Q: The target is a molybdopterin oxidoreductase from Spirochaetota, possibly a single domain of it.

Target sequence: MSPVKQFTCIVCPRGCLLTVEITEPAADAVSGAPNYLDAVRVVGAACGRGVVYGRQEATAPLRSLTTTLRTSGADRPRLPVRSSADLPLERLLDACIALDTVVAQAPLRCGDVVMADLLGLGIDMLASDDLAVCPANGASHG

Starting minibinder: RPPNVMLIENYYVFRFSDGKFKFAKKPPDVSIDDAVILYDEGKVKELTEEEIKKDYKDLKKIYELLFR

A model of the two together, with the target as the first chain:
């Protein structure tokens, strides 16, 4: 069974659900030469742009990044964050290493931008949860 | 020192301060906040290098970038 991936197309106003199958190129029965254009099949596109989008997504993958950041002034030591858009798979480790130096300052609300323009990609890191200020007059402040 | 964790699709990648990495399949009911705790308790099944190279193309690519 060949791997099958599904994507929602963003280039068509209809938002087609694309099914993309990645196979080994088949030899042409007449010529014997491999047909690389048939190695990636896109089903569900309403237009040719959806076919191109599906092929590019299947071959040059983008991934969301979810990780945690250190916090300051907060009720917990780490805050979960997620990328505002997908970034190239090959950049995910660089992104995460760059995020090691970022400190999330309380207070924050879910959805707030915690780090802008990650790696210069135009992608932000967003808080995935609220981050509350550590109580100033709590019993631990003796 | 506790490792940091990132989630890539359905996989955890744990990064340790000595530069080592460990990979695990994400259990469906675990938040990223709890992943390190569960790792320290031995409740997260690590993926072997052979499993990553054989069965997990996305993780294999990330693994290979570590050793360029």
């Amino acid at each position: 069974m060949s791997p099958v991936k599904q994507f929602t197309c963003i280039v068509c106003p209809r938002g087609c659900l694309l099914t993309v199958e990645i196979t080994e190129p088949a030899a042409d029965a007449v010529s014997g030469a491999p047909n690389y254009l048939d190695a990636v099949r896109v089903v569900g596109a309403a237009c040719g742009r959806g076919v191109v989008y599906g092929r590019q997504e299947a071959t040059a993958p983008l991934r969301s990044l979810t990780t945690t950041l250190r916090t300051s002034g907060a009720d917990r030591p780490r805050l979960p964050v997620r990328s505002s858009a997908d970034l190239p798979l090959e950049r995910l480790l660089d992104a995460c290493i760059a995020l090691d130096t970022v400190v999330a300052q309380a207070p924050l609300r879910c959805g707030d931008v915690v780090m802008a323009d990650l790696l210069g990609l135009g992608i932000d890191m967003l808080a995935s949860d609220d981050l509350a200020v550590c109580p100033a007059n709590g019993a631990s402040h003796g | 020192r506790p490792p940091n964790v990132m989630l890539i699709e359905n996989y955890y990648v744990f990064r340790f301060s000595d530069g080592k990495f460990k990979f695990a399949k994400k259990p469906p009911d675990v938040s990223i906040d709890d992943a390190v705790i569960l790792y320290d308790e031995g409740k997260v099944k690590e993926l072997t290098e052979e499993e990553i190279k054989k069965d997990y193309k996305d993780l294999k690519k990330i693994y290979e970038l570590l050793f360029r």

The structures and outcomes here all come from prediction, with no binding measured.

The starting design is the parent until a mutant beats it. What does V5L+K61A do? The binder's V5, in strand 1, hydrogen-bonds through its backbone to target T67, and K61, in helix 3, rests against target L89.

A: Predicted binding is much weaker, and the mutant has no reliable placement on the target. Alanine may be too short to cover L89, or leucine may disturb the strand, but the two effects can't be separated.

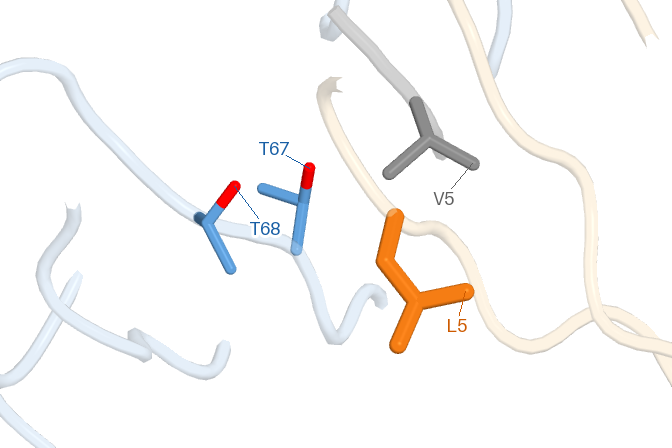
V5L beside target T67 and T68, with the old side chain gray, the new one orange and target residues blue. Dashes in these pictures mark polar contacts in a single prediction; the text follows the consensus of the predictions, so the two can differ.

Q: What about E9L+R15Y+K61E? The binder's loop residue E9 forms a salt bridge with target R63, R15 in strand 2 forms one with target D100, and K61 lies against target L89.

A: This mutant is inferior by the score, and its position is uncertain. Neither leucine nor tyrosine can form a salt bridge, which plausibly contributes.

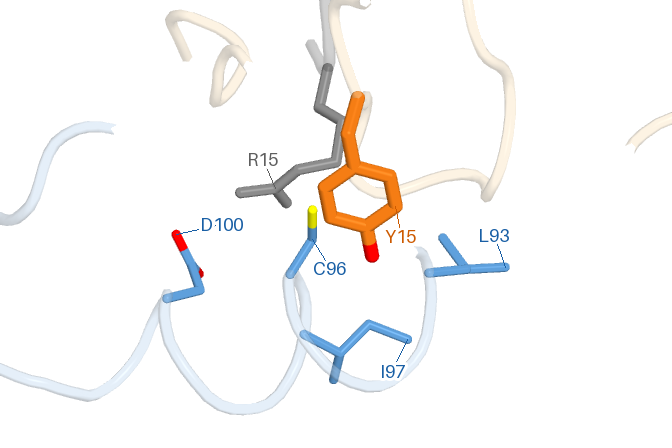
R15Y with target L93, C96, I97 and D100.

Q: N4A+V5S changes neighbors in strand 1. The binder's N4 hydrogen-bonds to target T68 and R78, and V5's backbone to target T67. What happens?

A: Predicted binding weakens, with no dependable binding arrangement. Alanine lacks asparagine's hydrogen-bonding amide, and serine favors strands less than valine does, so either could loosen this stretch.

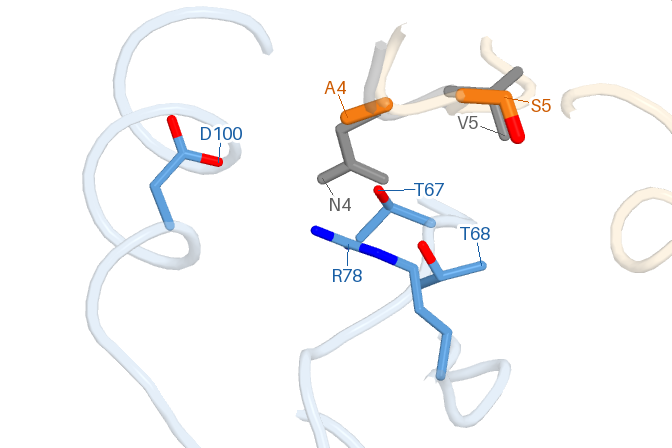
N4A+V5S laid onto the parent's pose, with target T67, T68, R78 and D100.

Q: And N4G+L7K? Besides N4, this replaces the binder's L7, which rests on target T66 and pairs with it backbone to backbone.

A: By the score it is inferior, and how it sits is unclear. Glycine removes the amide and adds flexibility, which may unsettle the strand pairing. Lysine's share is unknown.

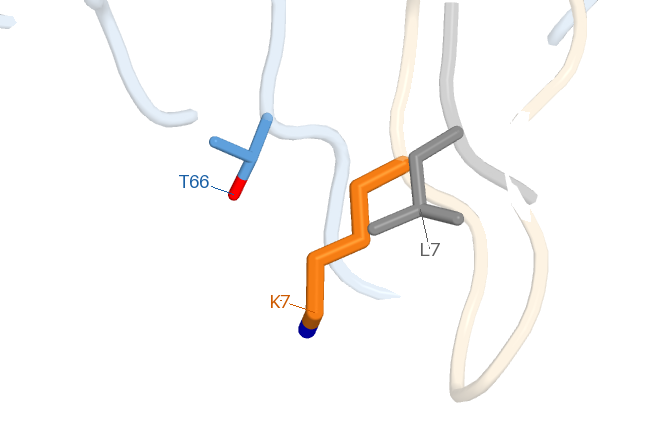
L7K beside target T66.

Q: How does V30T+L65Q fare? The binder's V30 is in a loop with no consistent target contact, and its L65, in helix 3, leans on target E90.

A: Predicted binding is stronger, and this mutant becomes the parent. Q65 still lies against E90 and adds a hydrogen bond to its backbone, while T30 makes no lasting contact. An amide probably suits this polar spot better than leucine, though T30 could help indirectly.

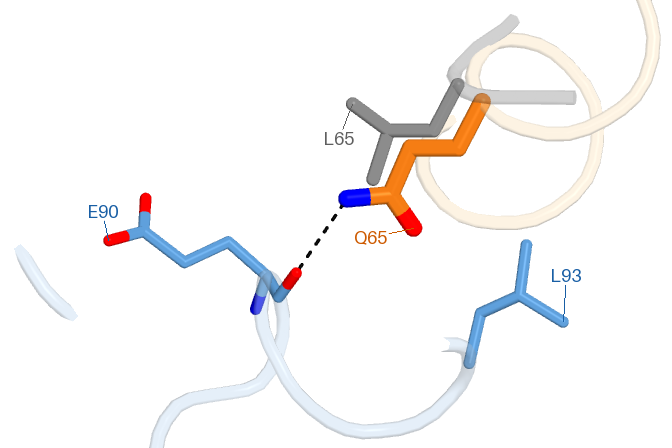
L65Q with target E90 and L93.

Q: What comes of L7D+D33F? The binder's L7 pairs with target T66. Its D33, in helix 1, forms a salt bridge with target R76 and touches P80, but lies near the like-charged D129.

A: The mutant is inferior by the score. D7 keeps the T66 contacts and F33 still touches P80, but the R76 bridge is gone, as is a hydrogen bond the parent's N4 makes to target D100. Losing the bridge may outweigh any relief from repulsion, and aspartate is also a poor strand former.

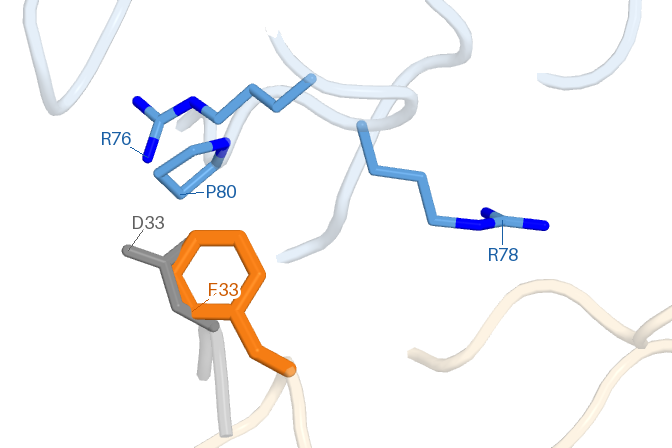
D33F with target R76, R78 and P80.

Q: What of L7M+L66D? The binder's L7 lies on target T66, and L66, in helix 3, on target L93.

A: Predicted binding is essentially unchanged, so the parent stays. M7 preserves the pairing and packing with T66, while D66 only grazes L93. Backbone pairing needs no particular side chain, and the contact at binder position 66 seems dispensable here.

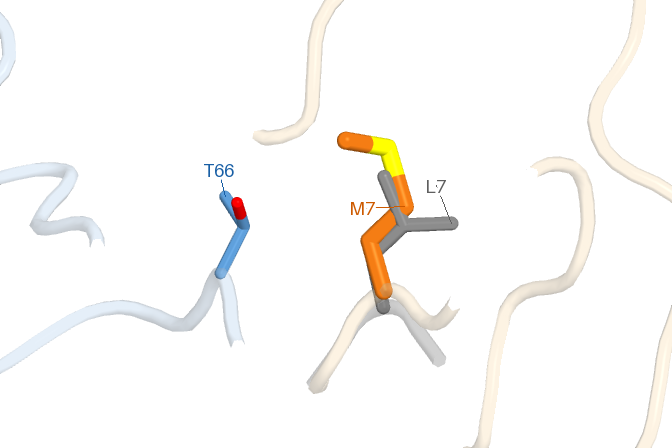
L7M beside target T66.

Q: P3I+K61I+L66I introduces isoleucines. The binder's P3, in strand 1, has no regular contact, K61 touches target L89, and L66 touches target L93. What is the result?

A: It is superior by the score, and all three edits carry forward. I3 makes a backbone hydrogen bond to target R78, I61 rests on L89, and I66 hardly reaches L93. Nearby, the binder's N4 trades its bond to target D100 for bonds to T67 and the T68 backbone, and M6 gains contact with target L92. Replacing proline frees a backbone NH and may regularize the strand, while isoleucine offers L89 a nonpolar partner. No edit can be credited alone.

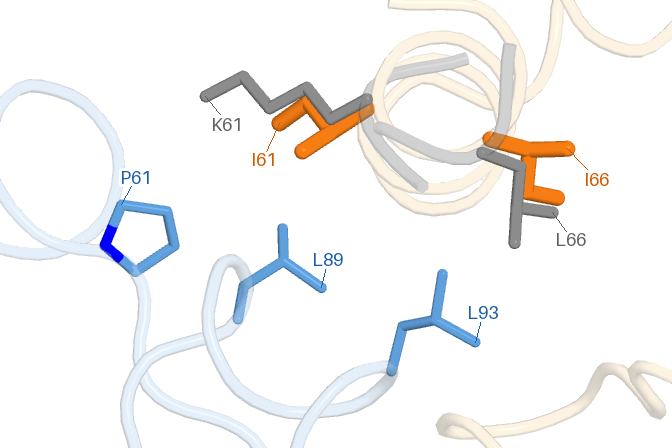
K61I+L66I with target P61, L89 and L93.

Q: What happens with N4D+I8M? The binder's N4 now hydrogen-bonds to target T67 and T68, and I8, in the same strand, contacts target L92.

A: Predicted binding is weaker. D4 forms a salt bridge with target R78, but gives up the threonine bonds and sits near the negative D100. M8 keeps L92, while the binder's M6 loses target L93. A neutral amide, able to both donate and accept hydrogen bonds, probably fits better between opposite charges.

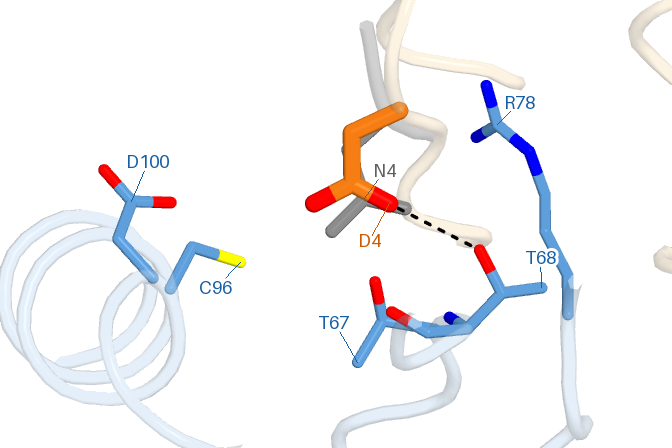
N4D with target T67, T68, R78, C96 and D100.

Q: And M6Q+I32L? The binder's M6, in strand 1, nestles against target L65, L92, L93 and C96. Its I32, in helix 1, covers target T66, T67, T68 and P80.

A: By the score, this one is far inferior. Q6 hydrogen-bonds to T67 but loses L92 and L93, and L32 no longer reaches P80. The binder's D33 also loses target R76 and P80, and R15 loses target I97. A polar amide among leucines is a likely cost, though the altered shape at position 32 may matter too.

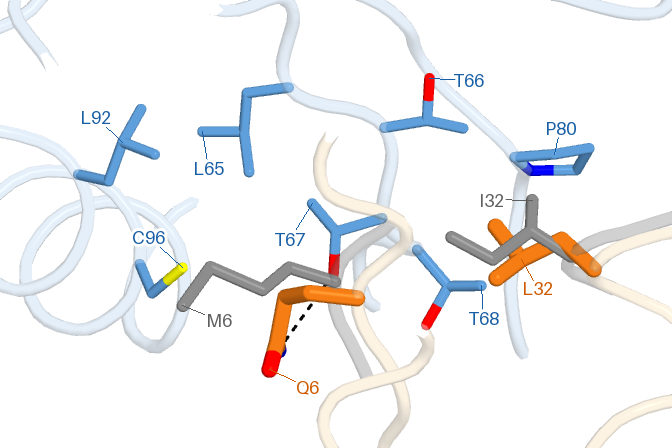
M6Q+I32L with target L65, T66, T67, T68, P80, L92 and C96.

Q: How about F21W+Y56S? The binder's F21, in strand 3, touches target L93, while its loop residue Y56 has no persistent contact.

A: Predicted binding strengthens, making this the new parent. W21 spans target L93, C96 and I97, and the binder's I62 and Q65 now reach L93 too. S56 has no regular contact. The larger ring probably covers the helix's nonpolar face more fully, though serine's role isn't isolated. The gain comes despite binder M6, I8 and E9 losing their C96 contact, L92 contact and R63 salt bridge, respectively.

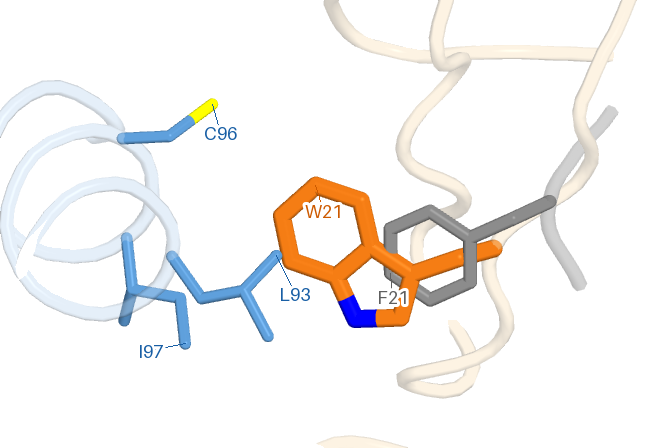
F21W with target L93, C96 and I97.

Q: What does N4L+D58E do? The binder's N4 hydrogen-bonds to target T67, T68 and R78. D58, in helix 3, forms a salt bridge with target R63 and touches L89.

A: The mutant is far inferior by the score. L4 lies against target C96 and L99 instead, while E58 retains both partners. The lost hydrogen bonds are the likelier cause, and the new nonpolar contacts apparently don't compensate.

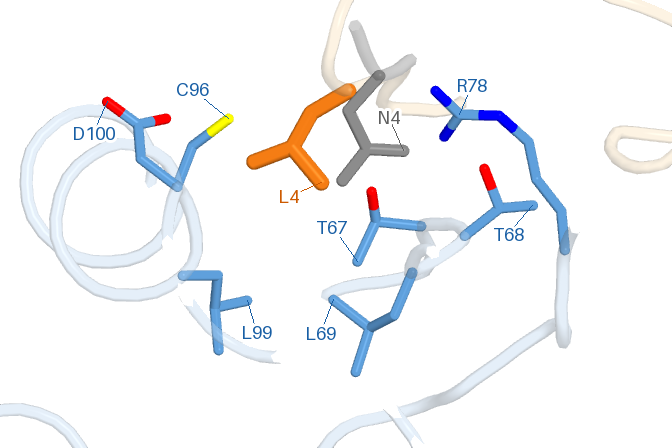
N4L with target T67, T68, R78, C96 and L99, the parent laid onto the mutant's pose.

Q: What about V5K+R15E+D33N? The binder's V5 bonds to target T67 through its backbone, R15 touches target I97 and bridges to D100, and D33 bridges to target R76 and touches P80.

A: Predicted binding is far weaker. K5 keeps its backbone bond and gains a salt bridge to D100, but E15 puts a negative charge beside that aspartate, and N33 loses the R76 bridge. The binder's I3 and N4 also lose their bonds to target R78 and T68, respectively. Mismatched charge and a disturbed strand may both contribute.

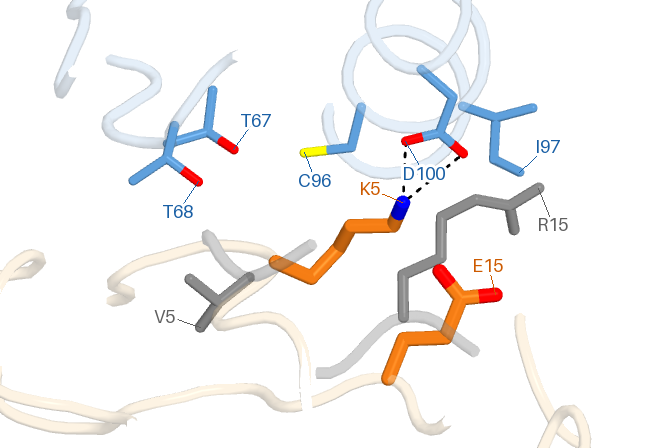
V5K+R15E with target T67, T68, C96, I97 and D100.

Q: And N4Y+D58N? These replace the binder's hydrogen-bonding partner for target T67, T68 and R78, and its salt-bridge partner for target R63.

A: It is greatly inferior by the score, with no trustworthy placement. Tyrosine may be too bulky to reproduce asparagine's bonds, and neutral N58 cannot form a salt bridge.

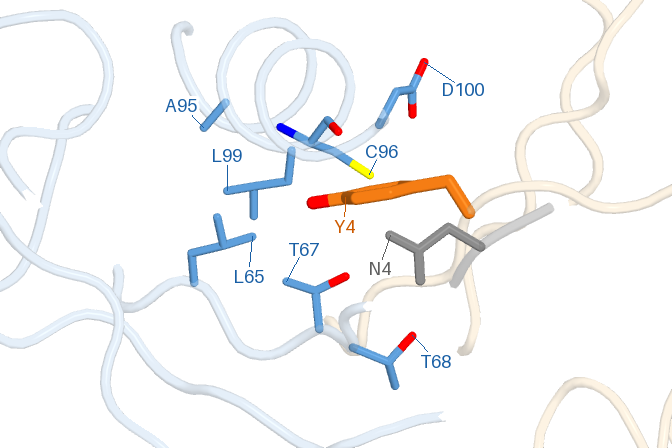
N4Y laid onto the parent's pose, with target L65, T67, T68, C96 and D100.

Q: How does I8V+K57Y+D58A fare? The binder's I8 just brushes target L92. In helix 3, K57 sits near the target's like-charged K5 and R63, while D58 bridges to R63 and touches L89.

A: Predicted binding is weaker. V8 has no stable contact, Y57 lies against target F7 and L89, and A58 keeps only L89. The binder's E9 regains its R63 bridge, but I3 and N4 lose target R78, and M6 loses L92. Those losses and the missing D58 bridge may outweigh the removed repulsion.

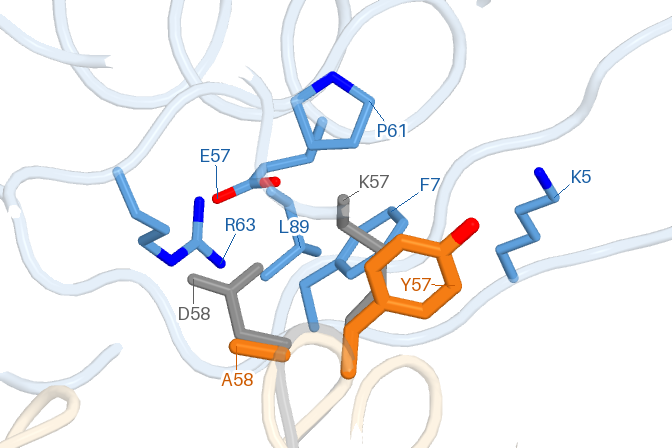
K57Y+D58A with target K5, F7, R63 and L89, the parent laid onto the mutant's pose.

Q: What comes of I3Y+I32Y? The binder's I3 bonds to target R78 through its backbone, and I32 covers target T66, T67 and T68.

A: The score rates it inferior. Y3 keeps its bond and adds contact with target R70 and D100. Y32 adds target P80 and a hydrogen bond to the V81 backbone. However, the binder's N4 loses T67 and T68, bonding to the backbone of target L99 instead. The larger rings may push the strand out of position.

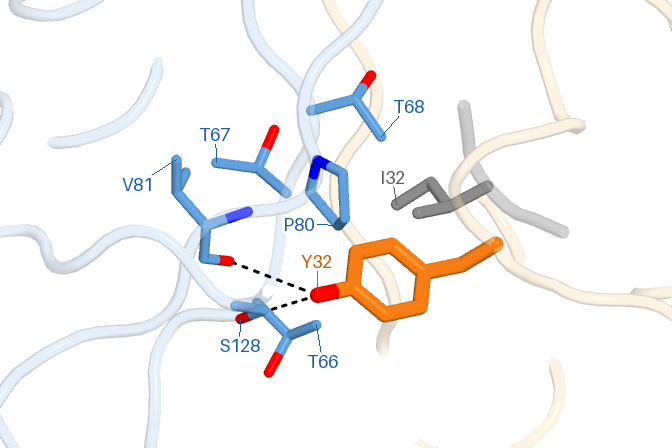
I32Y with target T66, T67, T68, P80 and V81.

Q: What about R15K+I66V? The binder's R15 lies against target I97 and D100, forming a salt bridge with the latter, and I66 touches target L93.

A: Predicted binding weakens. K15 keeps the bridge but loses I97, and although V66 still touches L93, the binder's I62 no longer does. Charge alone may not suffice at position 15, where arginine's broader group covers more of the helix, but valine could also contribute.

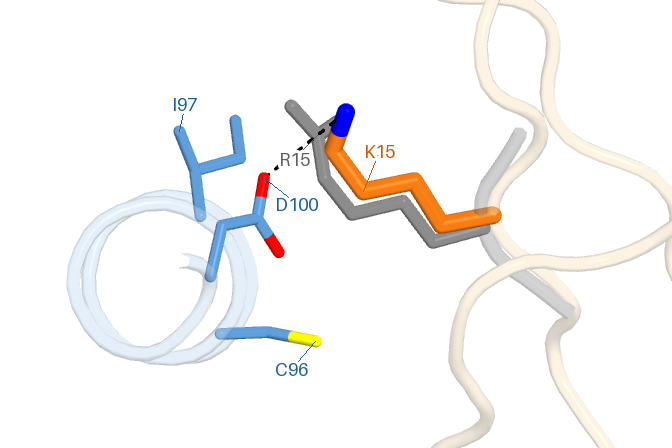
R15K with target C96, I97 and D100.

Q: Which design is best overall?

A: The F21W+Y56S mutant, which carries P3I+F21W+V30T+Y56S+K61I+L65Q+L66I relative to the start. It is far superior to the starting design by the score, and its interface is predicted with confidence.

Final sequence: RPINVMLIENYYVFRFSDGKWKFAKKPPDTSIDDAVILYDEGKVKELTEEEIKKDSKDLKIIYEQIFR

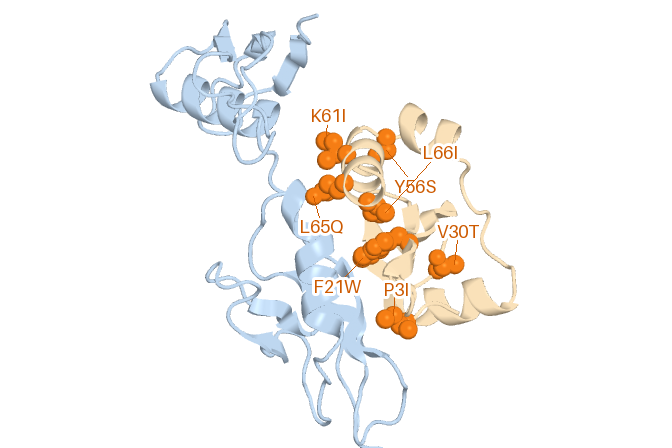
The whole final complex, with the target pale blue, the binder pale orange and side chains that differ from the start as orange spheres.

Q: What does this target want from a binder?

A: The predictions favor a strand, binder positions 3 to 7, that makes backbone hydrogen bonds to target T66, T67 and R78. Asparagine at binder position 4 adds bonds to T67, T68 and R78, and every mutant replacing it has weaker predicted binding, although each carries another edit too.

They also favor nonpolar cover. The binder's M6 meets target L65 and L92, W21 spans target L93, C96 and I97, I61 and I62 cover target L89, and I32 lies over the target's threonines. Position 66 appears less demanding.

Around that core, the favored partners are polar or oppositely charged: binder R15 for target D100, D33 for R76, D58 for R63, and Q65 for the E90 backbone.

The predictions argue against a polar side chain at binder position 6, acids near target D100, giving up those salt bridges, and bulky additions that gain contacts while costing the strand its hydrogen bonds.